Researcher: The target is a bacterial protein, annotated as a catechol 2,3-dioxygenase or another lactoylglutathione lyase family enzyme.

Its sequence is MSDLGFTHIALAVSDVDASISFYAKYAQMTVVHHRIDQATQSDVAWISDLTRPFVIVLIKAAKVEGALLPQSHLGVAYQNRGEIDRLCNEARTEGILLAGPNDWGHPVGYWAFIRDPDGHTLEISYGQEINFTVEQARDAINRVS

The starting minibinder is GPPFTDDMTSQEIWDRFIELANEISEAQQAKGPDDEEARALAAELGKRLMSQSDAALEREAAQ

A model of the two together, with the target as the first chain:
Amino acid sequence: MSDLGFTHIALAVSDVDASISFYAKYAQMTVVHHRIDQATQSDVAWISDLTRPFVIVLIKAAKVEGALLPQSHLGVAYQNRGEIDRLCNEARTEGILLAGPNDWGHPVGYWAFIRDPDGHTLEISYGQEINFTVEQARDAINRVS
Amino acid sequence: GPPFTDDMTSQEIWDRFIELANEISEAQQAKGPDDEEARALAAELGKRLMSQSDAALEREAAQ
């Protein structure tokens, strides 16, 4: 019922509606909260893919500094290589495909980097097997205890 | 020559990484999606590229 653990990351963005559209297309995110913040008068949106209790907080800033360049990036997973190919073709058409698709095998997977409206980097991928890796780590910790 | 030089900044290292990753992608796509040898080569080159970029970033951070 109460929140626990890793619940969000916040991104400074120049245009919240543009960012909502980008993450809806390339990360399957839905707006779950949207307000004008009373203290700052900034446009704020929370977006989530509804797979877990986690949001990206989009906060309007007049100037976006410290964009997530490829060294630091957000990652979302898709079910197969075909989905990655489709999104890469769309991103290429829009001129925002930074890298990929690259088929480098587990644990890196089939991946690409896409640039959001403010230069934040989104990784889309298939085959990194994050769930499996986390489950194995949890099982190993439980065996020691 | 080496893909990363000692005088590169962190940003230059990442720009070069992206450039080389795209070269690997284009070479693999030219062979076709079902070419197992090309896929294995791309994975090998990608692992090597990651190892070389990690070493370059670590060296840059230590300065």

Where does it sit?

Modeller: Two binder helices cover target loops around Pro70 and from Leu98 to Val108, plus the strand residues Trp111 and Phe113. The site offers hydrophobic side chains, exposed backbone and the acidic Asp103. All structures and binding effects here are computed, not measured.

Researcher: In the binder's first helix, Ala21 rests against the target's Trp104 and Trp111. What does Ala21Phe do?

Modeller: It is predicted to bind far worse, with no reliable pose. A phenyl ring probably cannot fit where a methyl group meets two tryptophans.

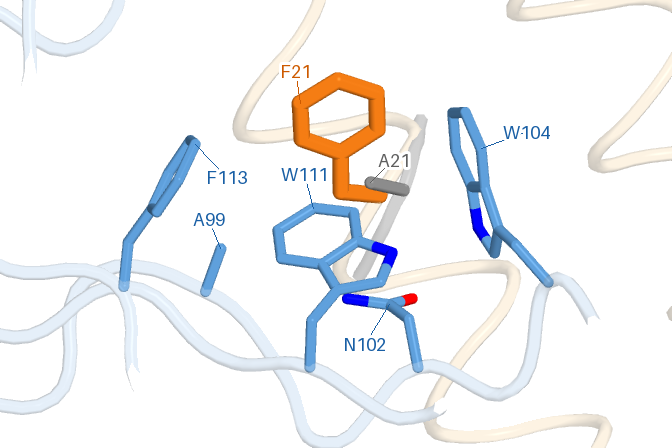
Ala21Phe near Trp104 and Trp111, with the old side chain gray, the new one orange and target residues blue. Each close-up shows one of several predicted models, with close polar atoms joined by dashes; the text counts only contacts that most of the models share.

Researcher: Ile18, on that helix, packs against the target's Pro70, Leu98, Ala99 and Phe113. What about Ile18Val?

Modeller: That ranks lower. Valine only grazes Leu98 and Ala99, so being one carbon shorter probably leaves this hydrophobic patch underfilled.

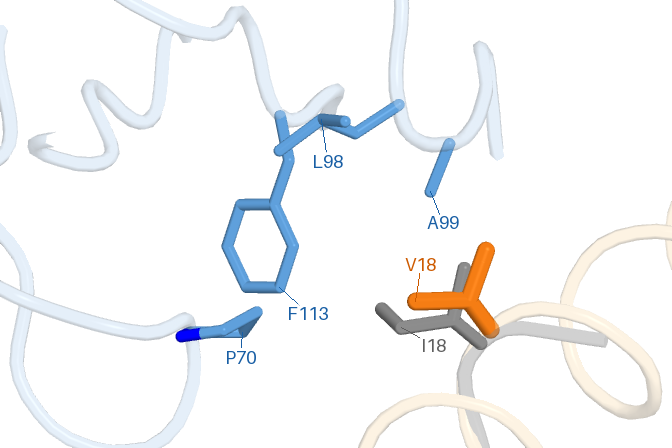
Ile18Val beside the target's Pro70, Leu98, Ala99 and Phe113.

Researcher: And Ile13Val+Gln28His+Met50Gln? Ile13 has no steady contact, Gln28 brushes the target's Asp103, and Met50, in the second helix, lies on Trp104 and Val108.

Modeller: The calculation strongly disfavors it, and its placement is uncertain. A polar amide may suit that greasy surface less than methionine does, but the mutations cannot be separated.

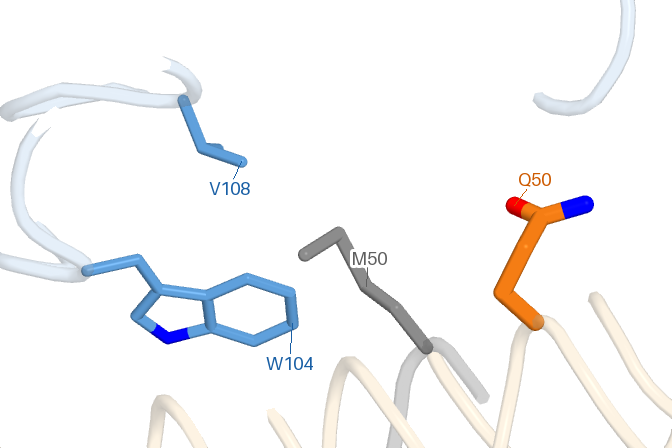
Met50Gln with the target's Trp104 and Val108.

Researcher: Ser25 hydrogen-bonds to the backbone of the target's Pro101. How does Ser25Gly+Gln28Arg fare, which also replaces the glutamine by Asp103?

Modeller: It scores below the parent sequence, without a dependable pose. Glycine has no hydroxyl for that bond and tends to loosen helices, though arginine could also contribute.

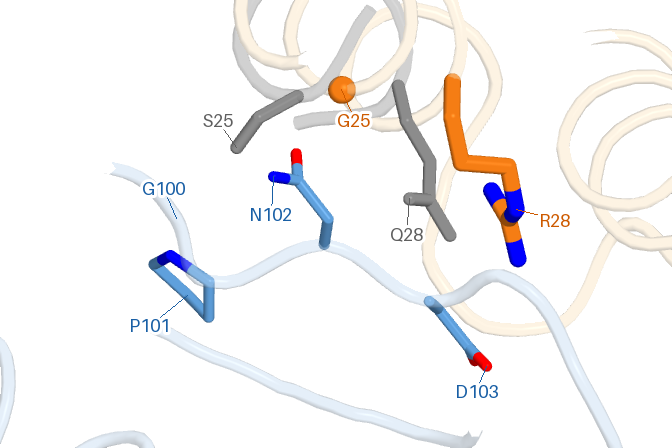
Ser25Gly+Gln28Arg near the target's Pro101 and Asp103.

Researcher: What about Trp14Tyr+Ala21Asn+Gly46Leu? Trp14 leans on the target's Gln71, Ala21 meets both tryptophans, and Gly46 hardly reaches Trp104.

Modeller: This mutant is predicted to bind worse, and it docks differently. Tyr14 meets Leu69, Leu98 and Arg115, while Asn21 lies against Leu98 and Ala99 and bonds to the Gly100 backbone. Leu46 covers Trp104, Trp111 and Phe113. Added bulk near the tryptophans may force the rearrangement.

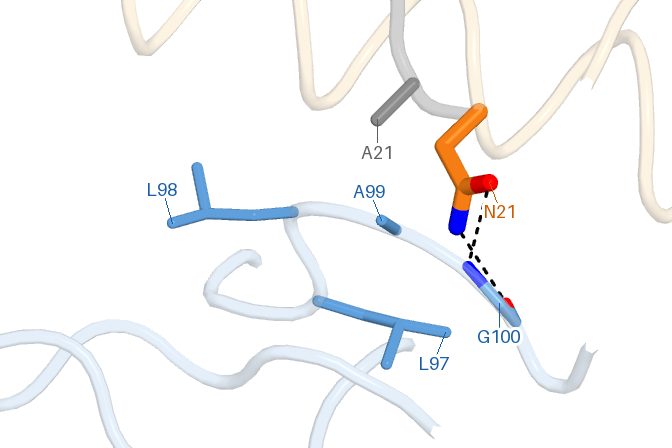
Ala21Asn near the target's Leu98, Ala99 and Gly100, with the old binder laid onto the new pose.

Researcher: Ala43, in the second helix, touches the target's Trp104. What happens with Gln28Arg+Ala43Val+Gly46Leu, which also changes the light contacts with Asp103 and Trp104?

Modeller: It ranks far lower, and no pose is trustworthy. Two branched side chains might crowd Trp104, and any attraction between arginine and Asp103 does not rescue the combination.

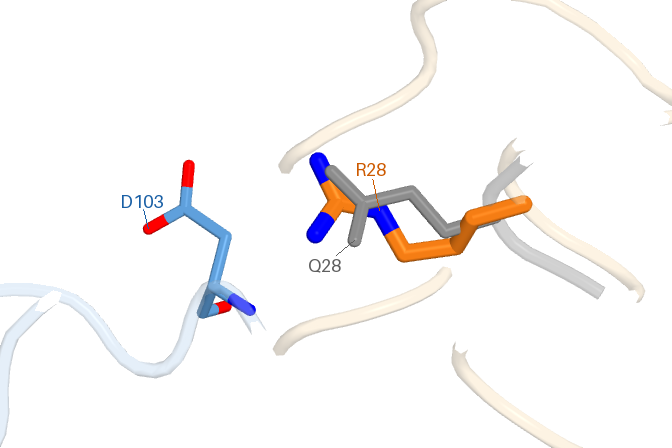
Gln28Arg beside the target's Asp103.

Researcher: Ser10 just reaches the target's Gln71, and Ile18 fills the patch around Phe113. How about Ser10Asp+Ile18Ala?

Modeller: It falls far below the parent sequence in score, with no settled placement. Alanine presumably leaves a bigger gap than valine, although the added charge is not tested alone.

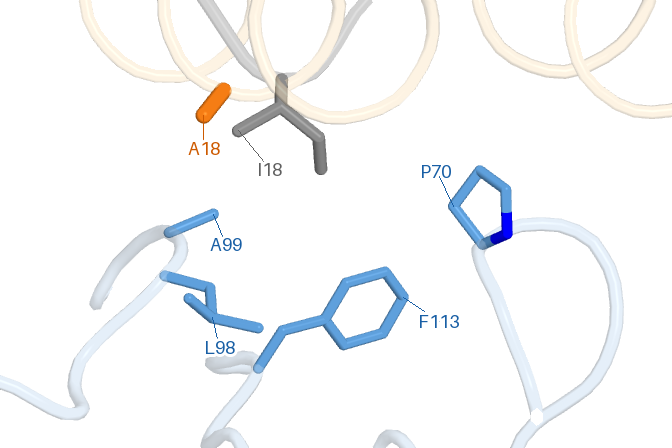
Ile18Ala with the target's Pro70, Leu98, Ala99 and Phe113.

Researcher: Ala43 packs against the target's Trp104, and Leu49 skims it. What does Ala43Gln+Leu49Gln give?

Modeller: Much worse predicted binding, and an unresolved pose. Flexible amides may make poor neighbours for the indole ring, or losing leucine may weaken the binder's own packing.

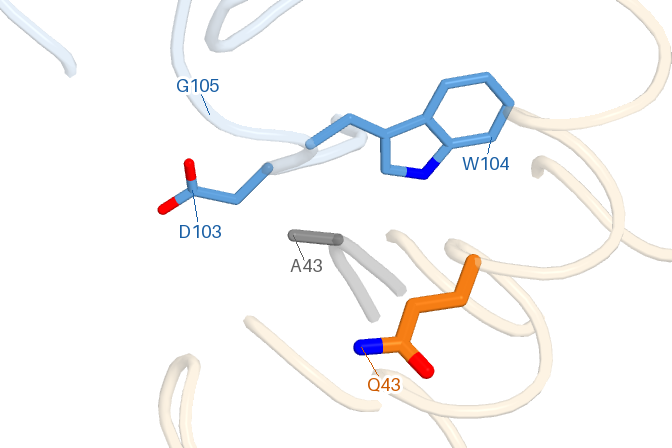
Ala43Gln near the target's Asp103, Trp104 and Gly105, with the mutant laid onto the earlier pose.

Researcher: And Ala21Ser+Ser53Arg? Ala21 sits against the two tryptophans, while Ser53 has no lasting target contact.

Modeller: The calculation favors it, so it becomes the parent sequence. Ser21 keeps both tryptophan contacts, probably because it is still small. Arg53 finds no steady partner, and the binder's Asn22 loses its packing against Ala99. These contacts do not explain the gain.

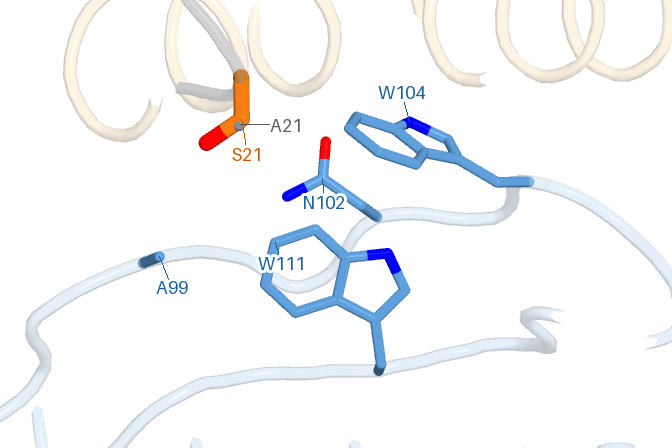
Ala21Ser beside the target's Trp104 and Trp111.

Researcher: Gln11, early in the first helix, has only a glancing contact with the target's Leu69. What about Gln11Arg?

Modeller: It scores above the parent sequence and is carried forward. Arg11 packs against Leu69, suggesting that its long stem supplies hydrophobic contact while the charged tip can stay in water.

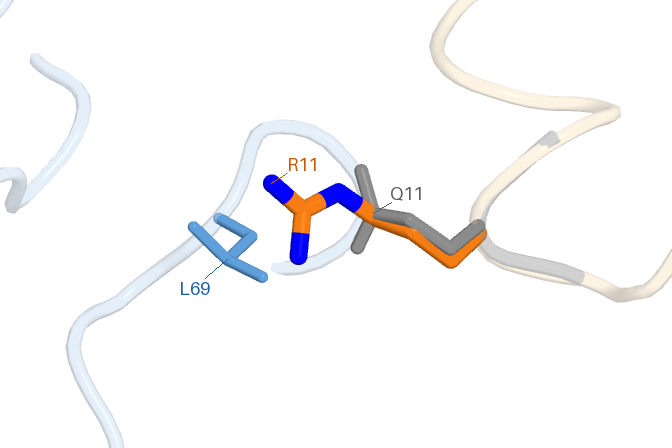
Gln11Arg with the target's Leu69.

Researcher: How does Ile18Val+Ala43His compare, changing the residues against the target's Phe113 patch and Trp104?

Modeller: It ranks lower. His43 bonds to the Trp104 backbone and packs against Trp104 and Gly105, and the binder's Ser10 gains a hydrogen bond to Gln71. But Val18 loses Ala99. Since valine also scores lower alone, it is the likelier liability.

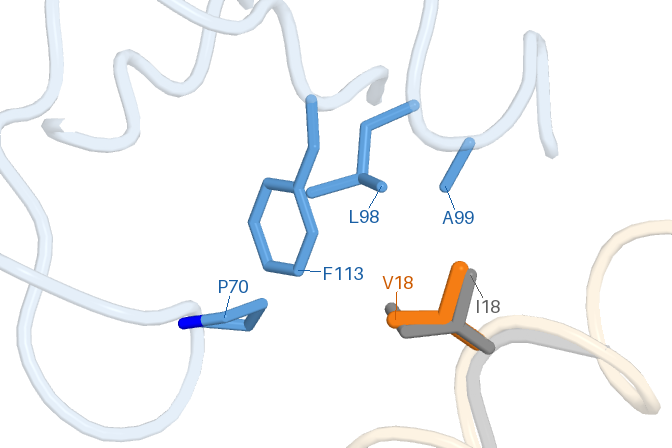
Ile18Val against the target's Pro70, Leu98, Ala99 and Phe113.

Researcher: Gln29 has no consistent target contact. What if it changes alongside those two, as Ile18Val+Gln29Met+Ala43His?

Modeller: Predicted binding is far worse than for the parent sequence. His43 and Ser10 make the same new contacts, Met29 finds no stable partner, and Val18 keeps only Pro70 and Ala99. Losing Leu98 and Phe113 may account for the drop.

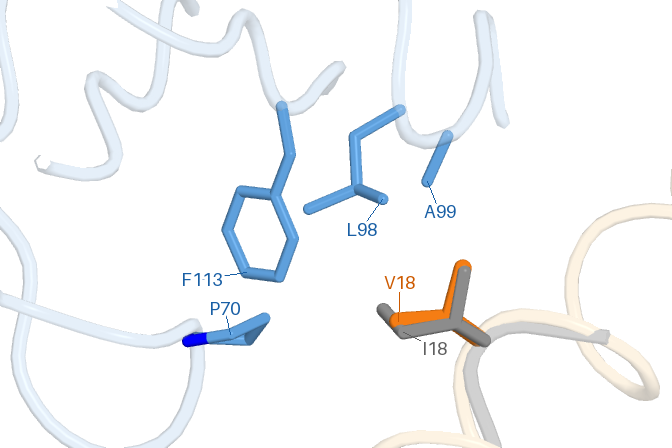
Ile18Val and the target's Pro70, Leu98, Ala99 and Phe113.

Researcher: Arg11 lies on the target's Leu69, and Asn22 bonds to the backbone of Leu98 and Gly100. Arg39 forms a salt bridge with Asp103, though close to the target's positive Arg81. What about Arg11Gln+Asn22Lys+Arg39Gln?

Modeller: It is heavily disfavored by the calculation, and the pose shifts. Gln11, Lys22 and Gln39 merely brush Leu69, Leu98 and Asp103, respectively. Packing, backbone bonds and the salt bridge go together, probably outweighing any relief from repulsion by Arg81.

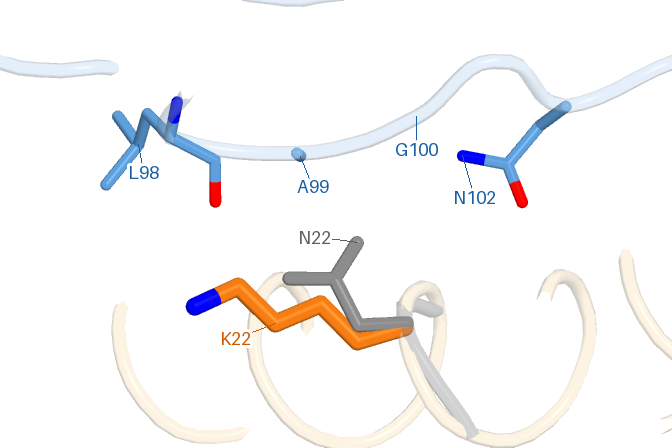
Asn22Lys near the target's Leu98, Ala99 and Gly100.

Researcher: In the parent sequence, neither Gln28 nor Gln29 holds a steady contact, and Ala43 touches the target's Trp104. What does Gln28His+Gln29Met+Ala43His do?

Modeller: It ranks far higher and becomes the parent sequence. His28 packs against Asp103, Met29 reaches Tyr110, and His43 both rests on Trp104 and bonds to its backbone. The interface widens with Ile18 intact, which plausibly explains the gain. Each mutation also occurs in a lower-ranked mutant, so the credit belongs to the combination.

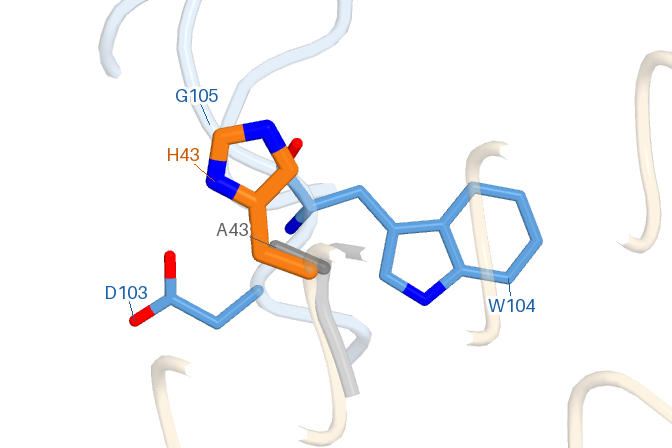
Ala43His with the target's Asp103, Trp104 and Gly105.

Researcher: Ser21 still meets the target's Trp104 and Trp111. And Ser21Val?

Modeller: That scores far below the parent sequence, with no convincing pose. Even valine's branch seems too bulky here, consistent with the results for phenylalanine and asparagine.

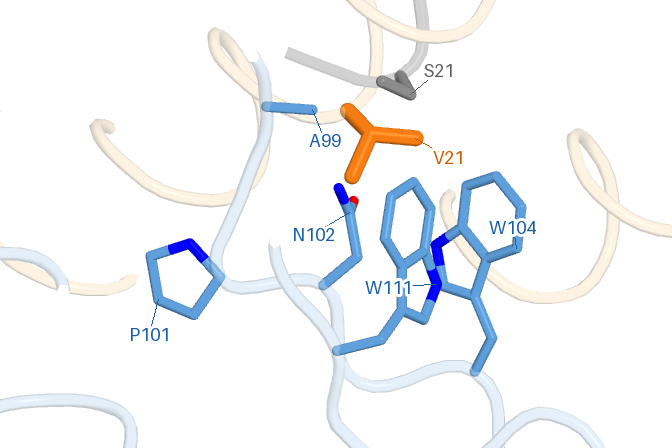
Ser21Val near the target's Trp104 and Trp111, with the mutant laid onto the earlier pose.

Researcher: What about Phe17Trp+His28Asn+Leu49His? Phe17 packs against the target's Trp104, His28 against Asp103, and Leu49 only grazes Trp104.

Modeller: The mutant is predicted to bind much worse, and its position is in doubt. A larger ring at 17 could crowd Trp104, but either other mutation might matter as much.

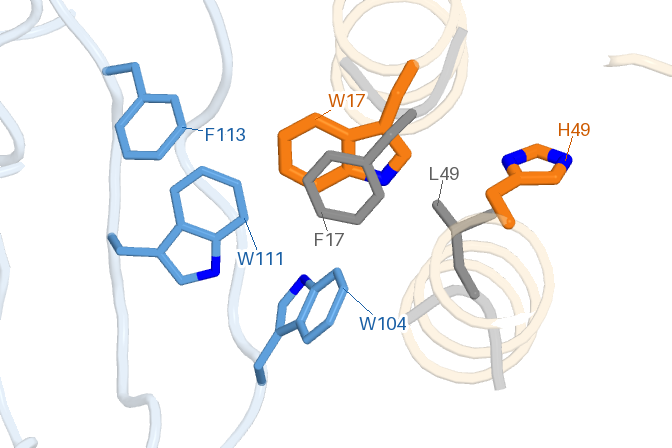
Phe17Trp+Leu49His near the target's Trp104, Trp111 and Phe113.

Researcher: How does Phe17Lys+Arg39Ser fare, replacing that ring on Trp104 and the salt bridge to Asp103?

Modeller: It ranks far lower and lacks a reliable pose. Lysine puts charge where an aromatic ring packs, and serine cannot form a salt bridge. Either could be responsible.

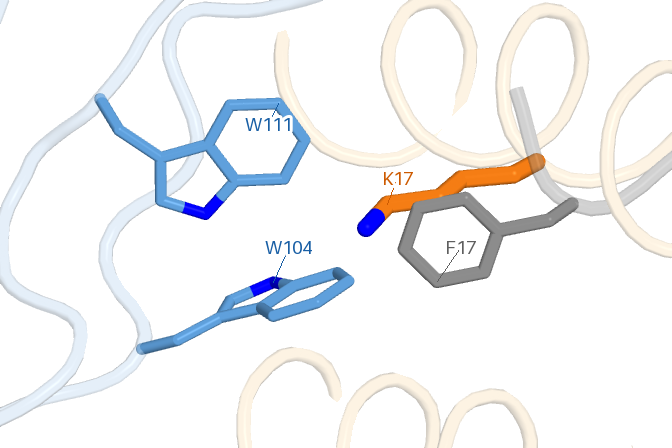
Phe17Lys near the target's Trp104 and Trp111, with the mutant laid onto the earlier pose.

Researcher: Trp14 now contacts the target's Pro70 and Gln71, and Arg39 pairs with Asp103. What about Trp14Val+Arg39Tyr?

Modeller: The calculation strongly disfavors it and gives no clear placement. Valine offers much less surface than tryptophan, and tyrosine lacks the positive charge, so two anchors are probably weakened at once.

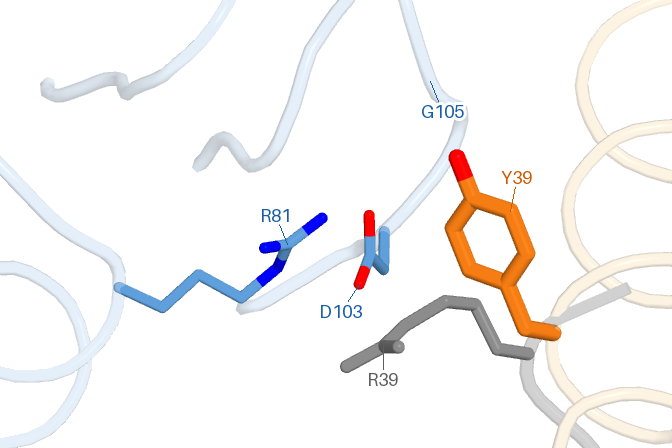
Arg39Tyr with the target's Arg81, Asp103 and Gly105.

Researcher: Which design comes out best overall?

Modeller: The one carrying Gln11Arg+Ala21Ser+Gln28His+Gln29Met+Ala43His+Ser53Arg. It ranks far above the start, and its predicted interface is confident.

Its sequence is GPPFTDDMTSREIWDRFIELSNEISEAHMAKGPDDEEARALAHELGKRLMSQRDAALEREAAQ

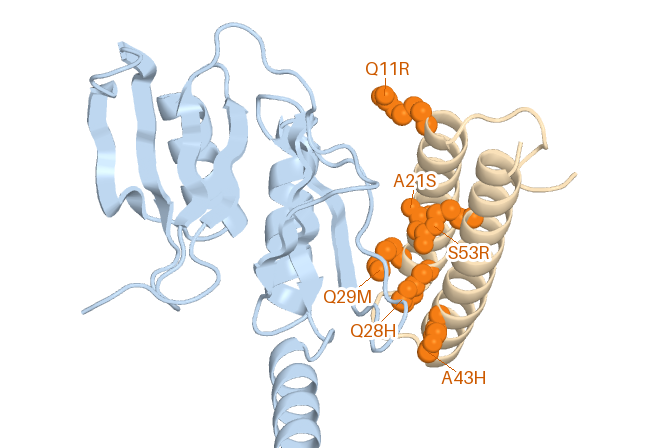
The whole final complex, with the target pale blue, the binder pale orange and side chains that differ from the start as orange spheres.

Researcher: So what does this target want from a binder?

Modeller: The predictions favor a close hydrophobic fit. Single mutations support a full isoleucine at binder position 18 for the target's Pro70, Leu98, Ala99 and Phe113, a small serine or alanine at 21 against Trp104 and Trp111, and arginine's long stem at 11 on Leu69.

The other preferences rest on contacts and combined mutations. They are aromatic Trp14 on the target's Pro70 and Gln71, hydrophobic Phe17 and Met50 around Trp104, short polar Asn22 and Ser25 bonding to the loop backbone, and positive Arg39 opposite Asp103. His28, Met29 and His43 are favored together, reaching Asp103, Tyr110 and Trp104. The calculations argue against shortening position 18, adding bulk at 21, and combinations that strip away the backbone hydrogen bonds or the salt bridge.